The binder, a nanobody, covered a surface of the RNA-binding protein Hfq from a Bacillota bacterium made up of the N-terminal helix, a strand near the C-terminus and the loop that follows it.

Target sequence: MNKLTQNLQDRFLDLLRSQNIAVTVYLLNGYQIKGVITGFDSFTIVVSDGTREDLIYKHAISTITPSRFVNFIPTKEKGENAESG

Starting binder sequence: QVQLVESGGGLVQAGGSLRLSCAASGRTSSIIIMGWFRQAPGKEREIVGAITWDGSDTYYADSVRGRVTISRDYAQNTVYLQMNSLKPEDTAVYYCAAFGNRIFFGGFRPKFFQYWGQGTQVTVSS

Computed backbone of the complex, before any changes:
Amino acid sequence: MNKLTQNLQDRFLDLLRSQNIAVTVYLLNGYQIKGVITGFDSFTIVVSDGTREDLIYKHAISTITPSRFVNFIPTKEKGENAESG
Amino acid sequence: QVQLVESGGGLVQAGGSLRLSCAASGRTSSIIIMGWFRQAPGKEREIVGAITWDGSDTYYADSVRGRVTISRDYAQNTVYLQMNSLKPEDTAVYYCAAFGNRIFFGGFRPKFFQYWGQGTQVTVSS
């Protein structure tokens, strides 16, 4: 795994997790796991469909595809300031 | 839809330098990575290097490490491949490629790239 892909993986996984975007995880063995990414670290990701959670080692993954188009280079800064509290 | 157009290929003496360009047009905001591949006669298409579309990181294959540089011109939506110290084994058709809306695990394989240029021939004579 080269550093460029590792940096993108972390940014991509964090975006998908933080926005609760449904994904399909394609495994090297041909299986697919669908759900929302609820967590990840350097070696694993956790995917939940609401009833079960699967811990998946990154080295077993081929690709992750979101269920809808996602702009992976968004600005997180919004110009809103809600002083309601 | 993204369109990629390469330019800058040609004939060069061993030890020489050459700069390839890849101009991107269309929905370029959907691109995550732009890469350069090459295919020598009788060989499979292989990665040369890649750059993130925001320019934050680069990758170079071991066969070219230290001899190539990938850079991006944000105003022109263009990526460059600067090749130095060229060797006869660098002779190949060079392709610009890109992908978006996915992330892959493992190495840079041609099948992960969605958009391809037409290719430009680089010939290095001894």
């Amino acid at each position: 795994m080269n550093k460029l892909t590792q940096n993108l993986q972390d940014r991509f996984l964090d975006l998908l997790r933080s926005q609760n975007i449904a994904v399909t995880v394609y495994l090297l063995n041909g299986y697919q796991i669908k759900g929302v990414i609820t967590g990840f670290d350097s070696f694993t990701i956790v995917v939940s469909d609401g009833t079960r959670e699967d811990l998946i080692y990154k080295h077993a993954i081929s690709t992750i595809t979101p269920s809808r188009f996602v702009n992976f280079i968004p600005t997180k800064e919004k110009g809103e300031n809600a002083e309601s509290g | 839809q993204v369109q990629l157009v390469e330019s800058g290929g040609g004939l060069v003496q061993a030890g020489g330098s050459l700069r390839l360009s890849c101009a991107a047009s269309g929905r370029t905001s959907s691109i995550i990575i732009m890469g350069w591949f090459r295919q020598a006669p009788g060989k499979e298409r292989e990665i040369v290097g890649a750059i993130t579309w925001d320019g934050s990181d680069t990758y170079y294959a071991d066969s070219v490490r230290g001899r190539v540089t990938i850079s991006r011109d944000y105003a022109q939506n263009t990526v460059y491949l600067q090749m130095n110290s060229l060797k006869p084994e660098d002779t190949a058709v060079y392709y610009c490629a890109a992908f978006g809306n996915r992330i892959f695990f493992g190495g840079f394989r041609p099948k992960f790239f969605q958009y391809w240029g037409q290719g430009t021939q680089v010939t290095v004579s001894s």

All structures were modelled, and every effect came from comparing predicted interfaces, with nothing measured. Numbering is sequential along each chain and follows no antibody scheme. Each trial mutated the binder of the running best, initially the starting design, and mutations were carried forward only where stated.

In trial 1, according to the structural model, isoleucine 33 to aspartate (CDR1) with asparagine 101 to tyrosine (CDR3) greatly decreased binding. Ile33 had rested against target Leu4 and Leu8, while Asn101 had touched target Phe69 and hydrogen-bonded to the Val70 backbone. The variant could not be placed reliably; a charge beside leucines or the loss of that bond could have been responsible.

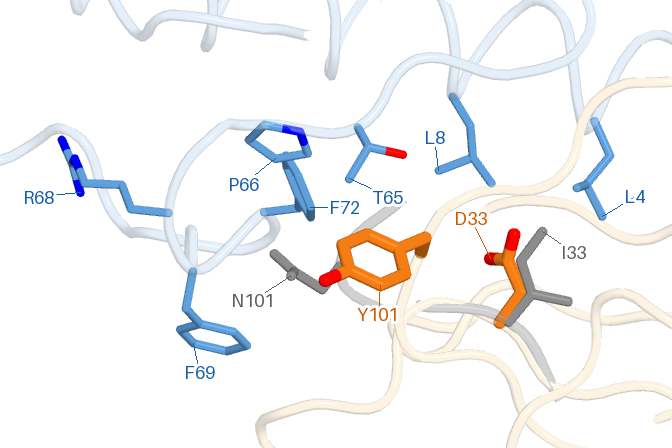
Asp33 and Tyr101, overlaid on the earlier pose near target Leu4, Leu8 and Phe69, with old side chains gray, new ones orange and target residues blue. The close-ups each come from a single predicted structure, whose polar contacts are dashed; the discussion ignores those that don't recur across predictions.

In trial 2, asparagine 101 to tyrosine with phenylalanine 112 to serine, both in CDR3, was predicted to weaken binding sharply. No dependable pose emerged. Besides again replacing the hydrogen-bonding asparagine, the pair removed a ring that had lain against target Thr63.

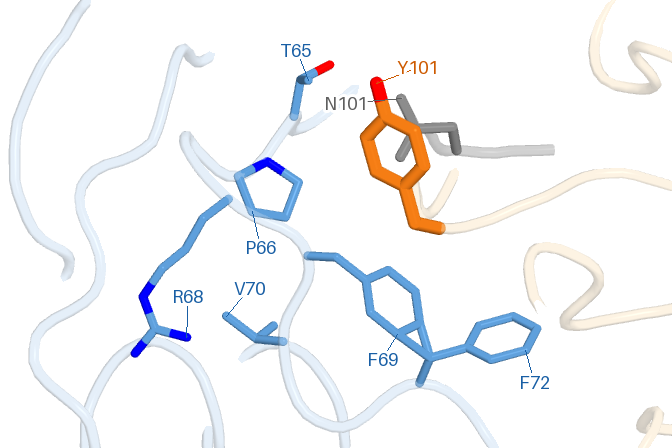
Asparagine 101 to tyrosine, with target Pro66, Phe69 and Val70.

In trial 3, isoleucine 32 to phenylalanine (CDR1), tyrosine 59 to valine (CDR2) and phenylalanine 104 to methionine (CDR3) strongly disfavored modelled binding. The original residues had contacted target Phe72, Asn2 and Leu4, and Thr5, respectively. With the pose uncertain, no single mutation could be blamed.

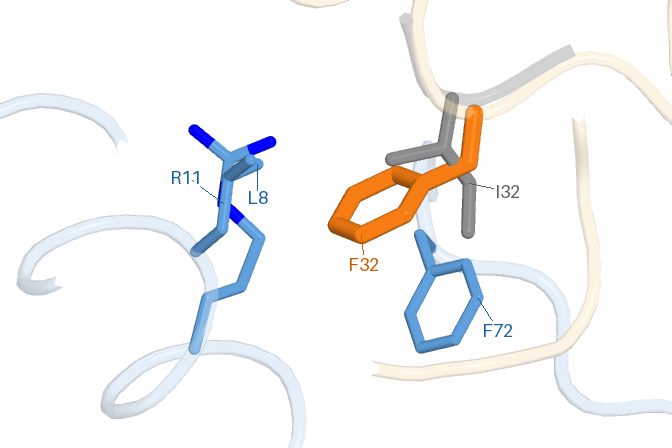
Isoleucine 32 to phenylalanine, with target Leu8, Arg11 and Phe72.

In trial 4, the model indicated that serine 29 to asparagine (CDR1) with tyrosine 59 to arginine greatly decreased binding. Ser29 had only grazed target Asn71, whereas Tyr59 had covered target Asn2 and Leu4. The pose was unresolved, but arginine may have been a poor substitute for a flat ring near target Lys3.

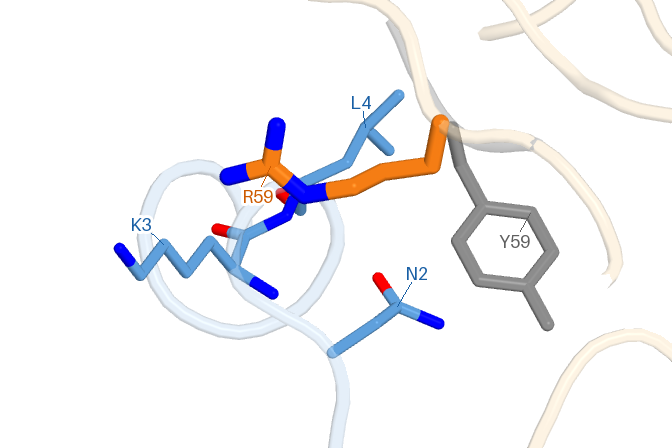
Tyrosine 59 to arginine, overlaid on the earlier pose beside target Asn2, Lys3 and Leu4.

In trial 5, isoleucine 51 to serine (CDR2), tyrosine 59 to arginine and phenylalanine 108 to leucine (CDR3) weakened predicted binding. Ile51 had made no consistent target contact, and Phe108 had met target Leu4 and Thr5. Two rings around that leucine were thus removed together, and no reliable pose remained.

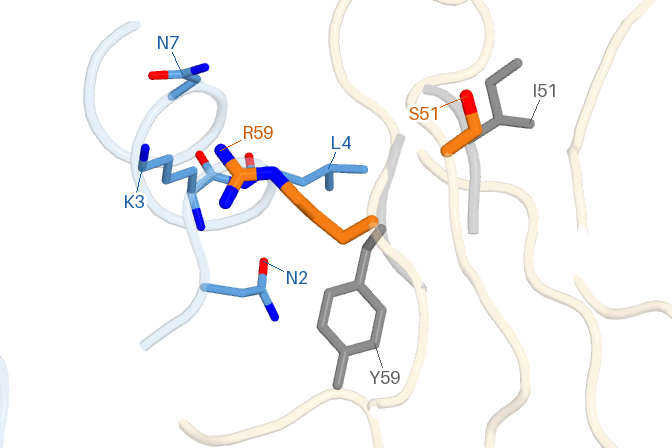
Arg59 and Ser51, overlaid on the earlier pose with target Asn2, Lys3, Leu4 and Asn7.

In trial 6, tyrosine 59 to glycine, with isoleucine 103 to histidine and phenylalanine 105 to tyrosine in CDR3, disfavored computed binding. Ile103 had contacted target Gln9, Phe12 and Ile64, and Phe105 target Gln9, Lys58, Ile61 and Ile64. Their backbones had paired with target Ile64 and Ser62, respectively. The new pose was uncertain; added polarity may have suited this hydrophobic patch poorly.

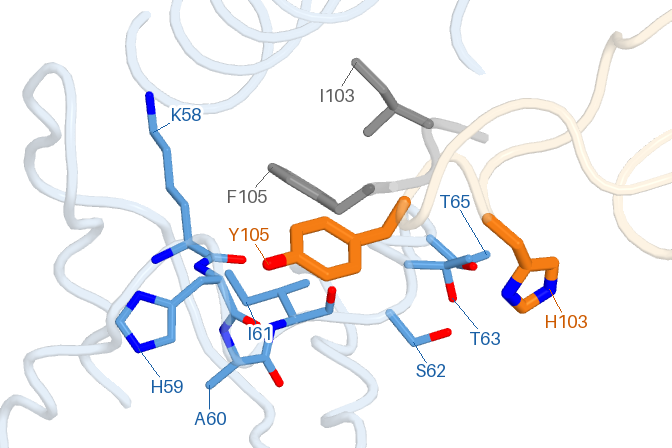
Tyr105 and His103, overlaid on the earlier pose along target Lys58 to Thr63.

In trial 7, according to the model, phenylalanine 104 to leucine increased binding. The ring's contact with target Thr5 gave way to a backbone hydrogen bond with target Gln9, and binder Phe105 reached target Leu13. The smaller side chain perhaps let CDR3 settle differently. This variant became the running best.

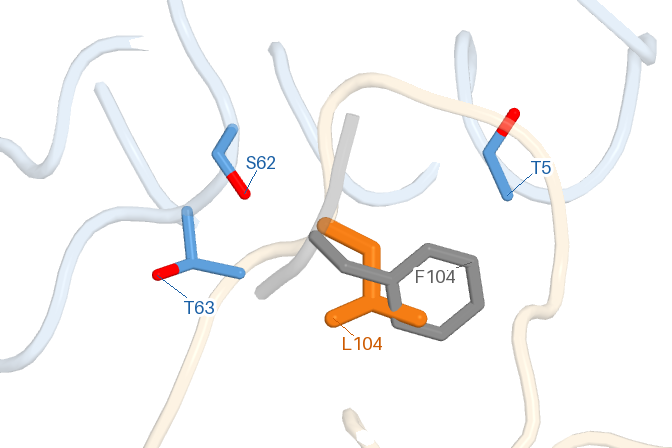
Phenylalanine 104 to leucine, with target Thr5, Ser62 and Thr63.

In trial 8, serine 30 to tyrosine (CDR1) left predicted binding about as it was. Both residues lay against target Phe69, so the ring found no new partner, and binder Thr52 lost contact with target Leu8. The mutation was not kept.

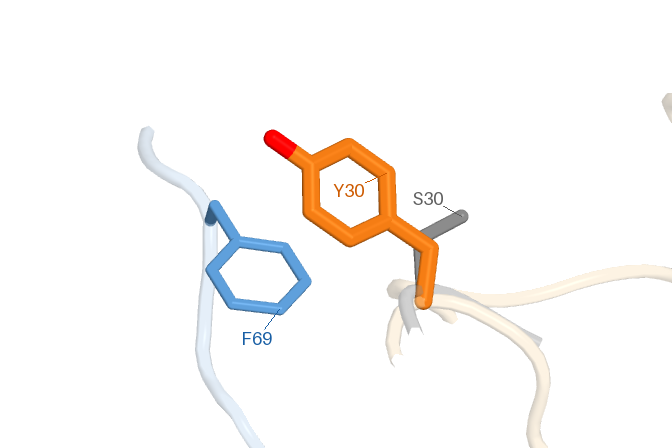
Serine 30 to tyrosine, beside target Phe69.

In trial 9, tyrosine 59 to leucine, leucine 104 to tyrosine and glycine 106 to serine (CDR3) strongly disfavored modelled binding. Gly106 had just brushed target Met1 and Thr5. The pose was indeterminate, leaving both the lost ring at 59 and added bulk in CDR3 as possible causes.

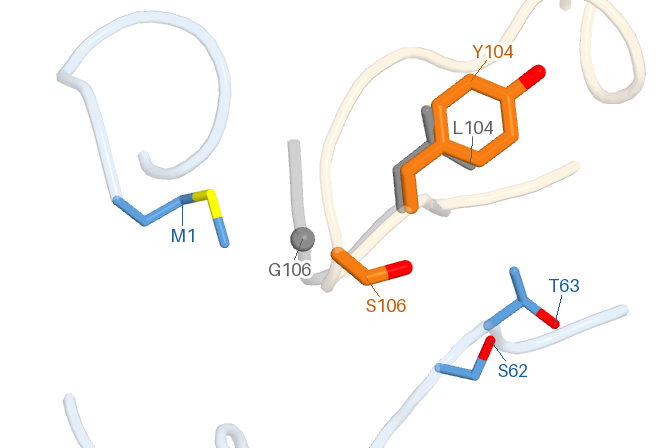
Leucine 104 to tyrosine and glycine 106 to serine, with target Met1, Ser62 and Thr63.

In trial 10, the model indicated that threonine 52 to serine and threonine 58 to isoleucine (CDR2), with arginine 102 to tyrosine (CDR3), greatly decreased binding. Position 52 kept target Leu8 but lost Leu4, position 58 stayed peripheral, and Tyr102 settled against target Thr63. Binder Asn101 lost target Pro66, while other contacts appeared, including binder Ile33 with target Leu4. These mixed changes did not explain so large a decline.

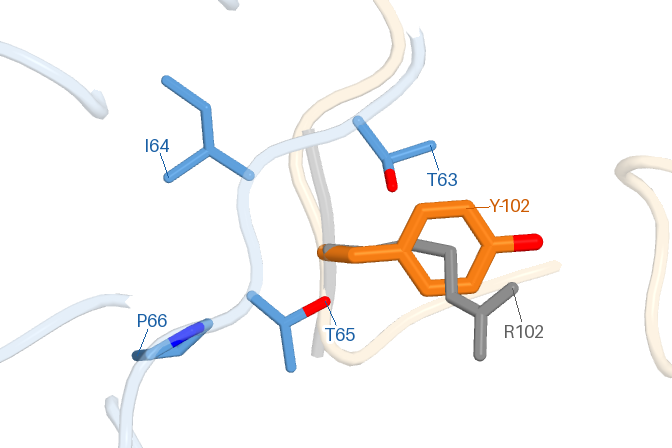
Arginine 102 to tyrosine, beside target Thr63 to Pro66.

In trial 11, serine 30 to asparagine, isoleucine 33 to tryptophan and isoleucine 103 to leucine sharply weakened predicted binding. No trustworthy pose resulted. Tryptophan may have crowded target Leu8, or leucine's different branching may have fitted poorly among target Phe12, Leu13 and Ile64.

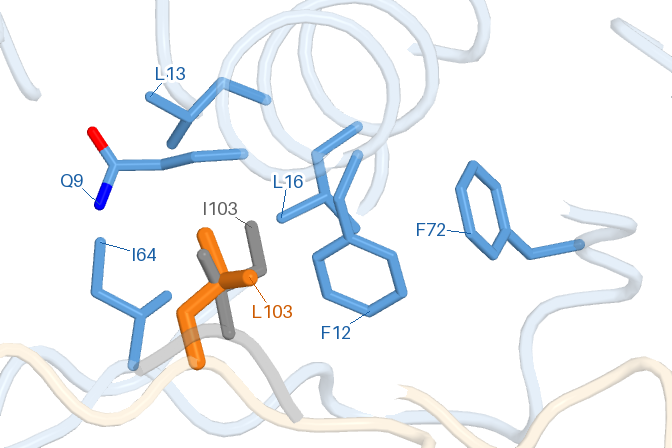
Isoleucine 103 to leucine, with target Gln9, Phe12, Leu13 and Ile64.

In trial 12, phenylalanine 105 to leucine with glycine 106 to leucine strongly disfavored computed binding. Phe105 had bridged the target's helix and strand, from Gln9 and Leu13 to Ile61 and Ile64. The variant had no settled pose; leucine might have underfilled that site or restricted the loop at the former glycine.

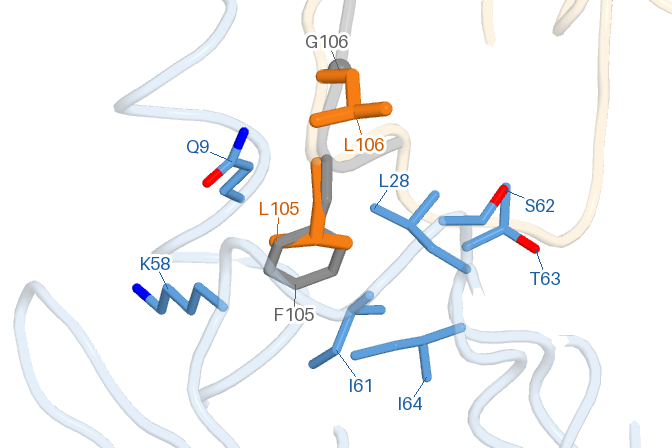
Leucines replacing Phe105 and Gly106, with target Gln9, Lys58, Ile61 and Ile64.

In trial 13, according to the model, isoleucine 32 to phenylalanine alone decreased binding. The ring retained target Phe12 and Phe72 but lost Ile73. Binder Thr52 and Phe105 also lost target Leu8 and Leu13, respectively, suggesting that the extra bulk shifted the binder.

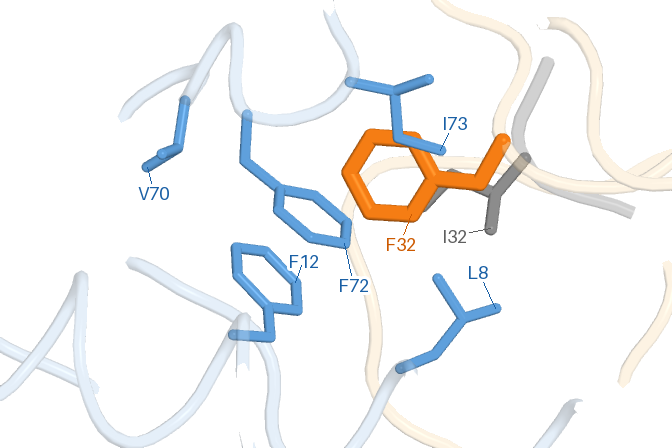
Isoleucine 32 to phenylalanine, with target Phe12, Phe72 and Ile73.

In trial 14, aspartate 54 to asparagine and serine 56 to glutamine (CDR2), with asparagine 101 to valine, sharply weakened predicted binding. Asp54 had touched target Ile73, and Ser56 had lacked a regular partner. The pose was unreliable, possibly because valine's side chain could not hydrogen-bond to the target Val70 backbone.

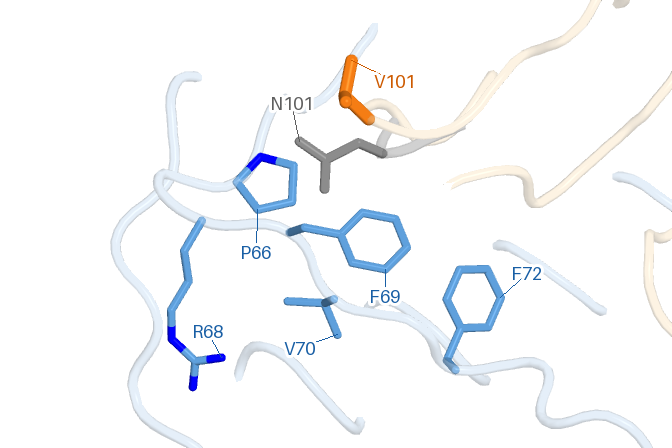
Asparagine 101 to valine, with target Pro66, Phe69 and Val70.

In trial 15, aspartate 54 to proline disfavored modelled binding. Contact with target Ile73 persisted, but binder Phe105 lost target Leu13. Proline restricts the backbone and cannot pair with target Arg11, as aspartate had in the starting design; either could have mattered.

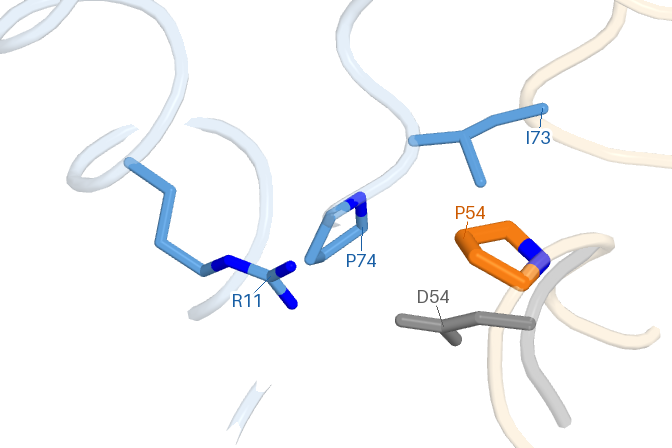
Aspartate 54 to proline, with target Arg11, Ile73 and Pro74.

In trial 16, the model indicated that serine 30 to tyrosine with isoleucine 32 to threonine increased binding. Tyr30 lay on target Phe69, Thr32 kept target Phe12 and Ile73 but released Phe72, and binder Ile33 gained target Leu4. Since Tyr30 alone had been neutral, the smaller residue at 32 probably contributed, alone or through the pairing. Both mutations entered the running best.

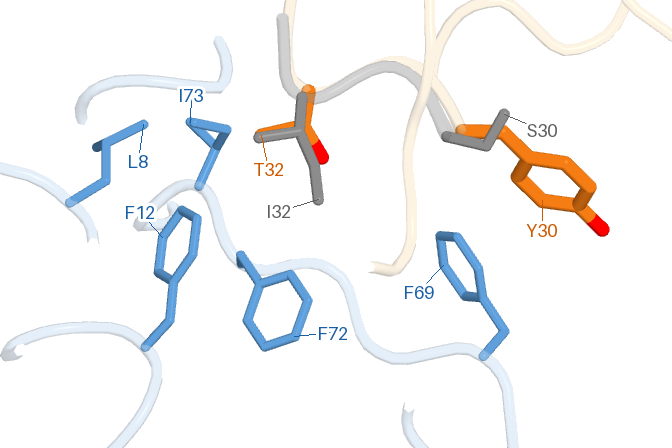
Isoleucine 32 to threonine and serine 30 to tyrosine, with target Phe12, Phe69, Phe72 and Ile73.

In trial 17, phenylalanine 99 to leucine (CDR3) with leucine 104 back to phenylalanine left predicted binding essentially unchanged. Neither residue at 99 engaged the target steadily. Phe104 met target Thr5 and hydrogen-bonded to Gln9 through its backbone, so that bond did not require leucine. Losses elsewhere, at target Leu4, Phe12 and Leu13, may have offset these contacts. Neither mutation was kept.

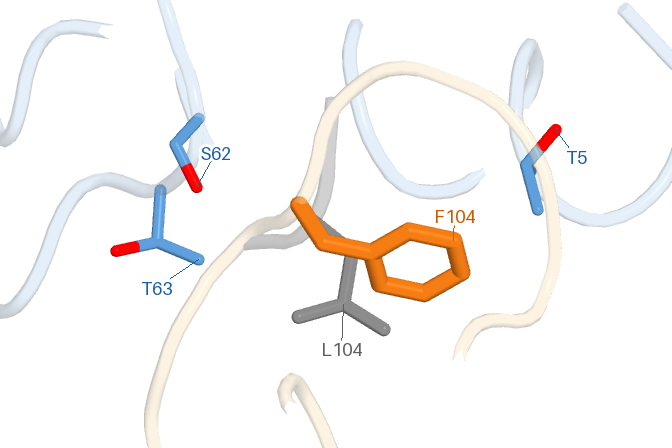
Leucine 104 to phenylalanine, with target Thr5, Ser62 and Thr63.

In trial 18, asparagine 101 to valine alone strongly disfavored computed binding. Asn101 had fitted against target Pro66 and Phe69 while bonding to the Val70 backbone, and without it no dependable pose was found. The amide therefore appeared to anchor this loop, consistent with the earlier tyrosine and valine variants.

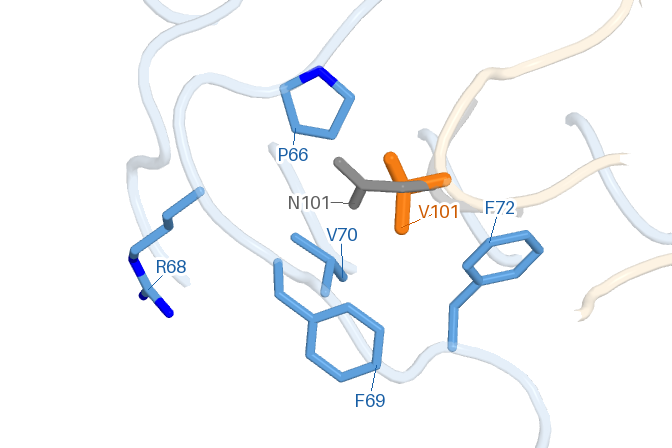
Asparagine 101 to valine, with target Pro66, Arg68, Phe69 and Val70.

In trial 19, according to the model, isoleucine 33 to leucine, threonine 52 to leucine and aspartate 57 to glutamate (CDR2) increased binding. Leu33 kept target Leu4, and Leu52 extended from it to Asn7 and Leu8. Glu57 lay along target Lys3, Leu4 and Asn7, without aspartate's hydrogen bond to Asn7. Binder Asp54 formed a salt bridge, and Ser56 a hydrogen bond, with target Arg11. Binder Thr32 exchanged target Phe12 and Ile73 for Phe72, and Phe105 lost target Leu13. Fuller coverage of the helix plausibly explained the gain, although no mutation was isolated. All three were kept.

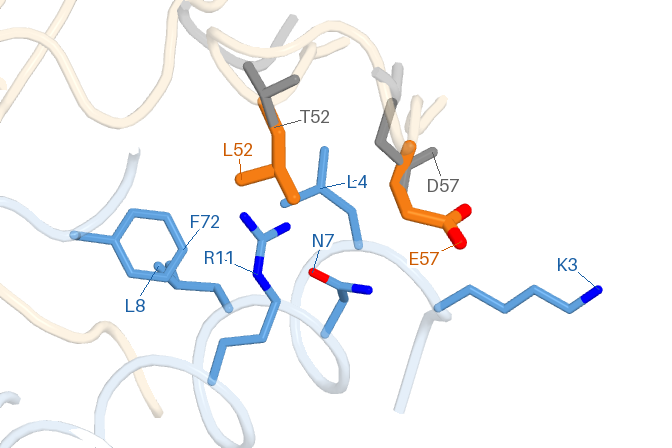
Threonine 52 to leucine and aspartate 57 to glutamate, with target Lys3, Leu4, Asn7, Leu8 and Arg11.

This variant was the best overall, with a confidently modelled interface and far better predicted binding than the start. It carried Tyr30, Thr32, Leu33, Leu52, Glu57 and Leu104.

Final binder sequence: QVQLVESGGGLVQAGGSLRLSCAASGRTSYITLMGWFRQAPGKEREIVGAILWDGSETYYADSVRGRVTISRDYAQNTVYLQMNSLKPEDTAVYYCAAFGNRILFGGFRPKFFQYWGQGTQVTVSS

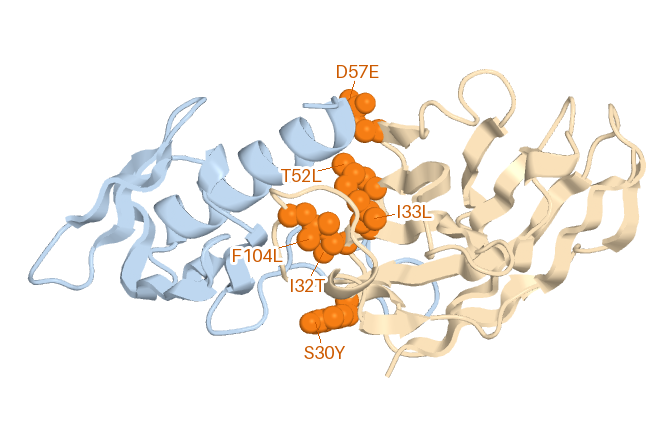
The final complex, with the target pale blue, the binder pale orange and side chains differing from the start as orange spheres.

The predictions favored a binder that engaged helix, strand and loop together. Target Leu4 and Leu8 suited hydrophobic cover, with leucines at binder positions 33 and 52 and rings at 59 and 108. Target Lys3 and Arg11 accommodated acidic residues at 57 and 54. Binder Ile103 and Phe105 filled the space between helix and strand while pairing with the strand's backbone. The target loop favored asparagine at binder position 101, the clearest single requirement, and a compact residue such as threonine at 32.

The predictions argued against valine at 101, phenylalanine at 32 and proline at 54, each tested alone. Every variant replacing Tyr59, Ile103 or Phe105 also fared worse, but each carried other mutations, so the case for preserving those residues was less direct.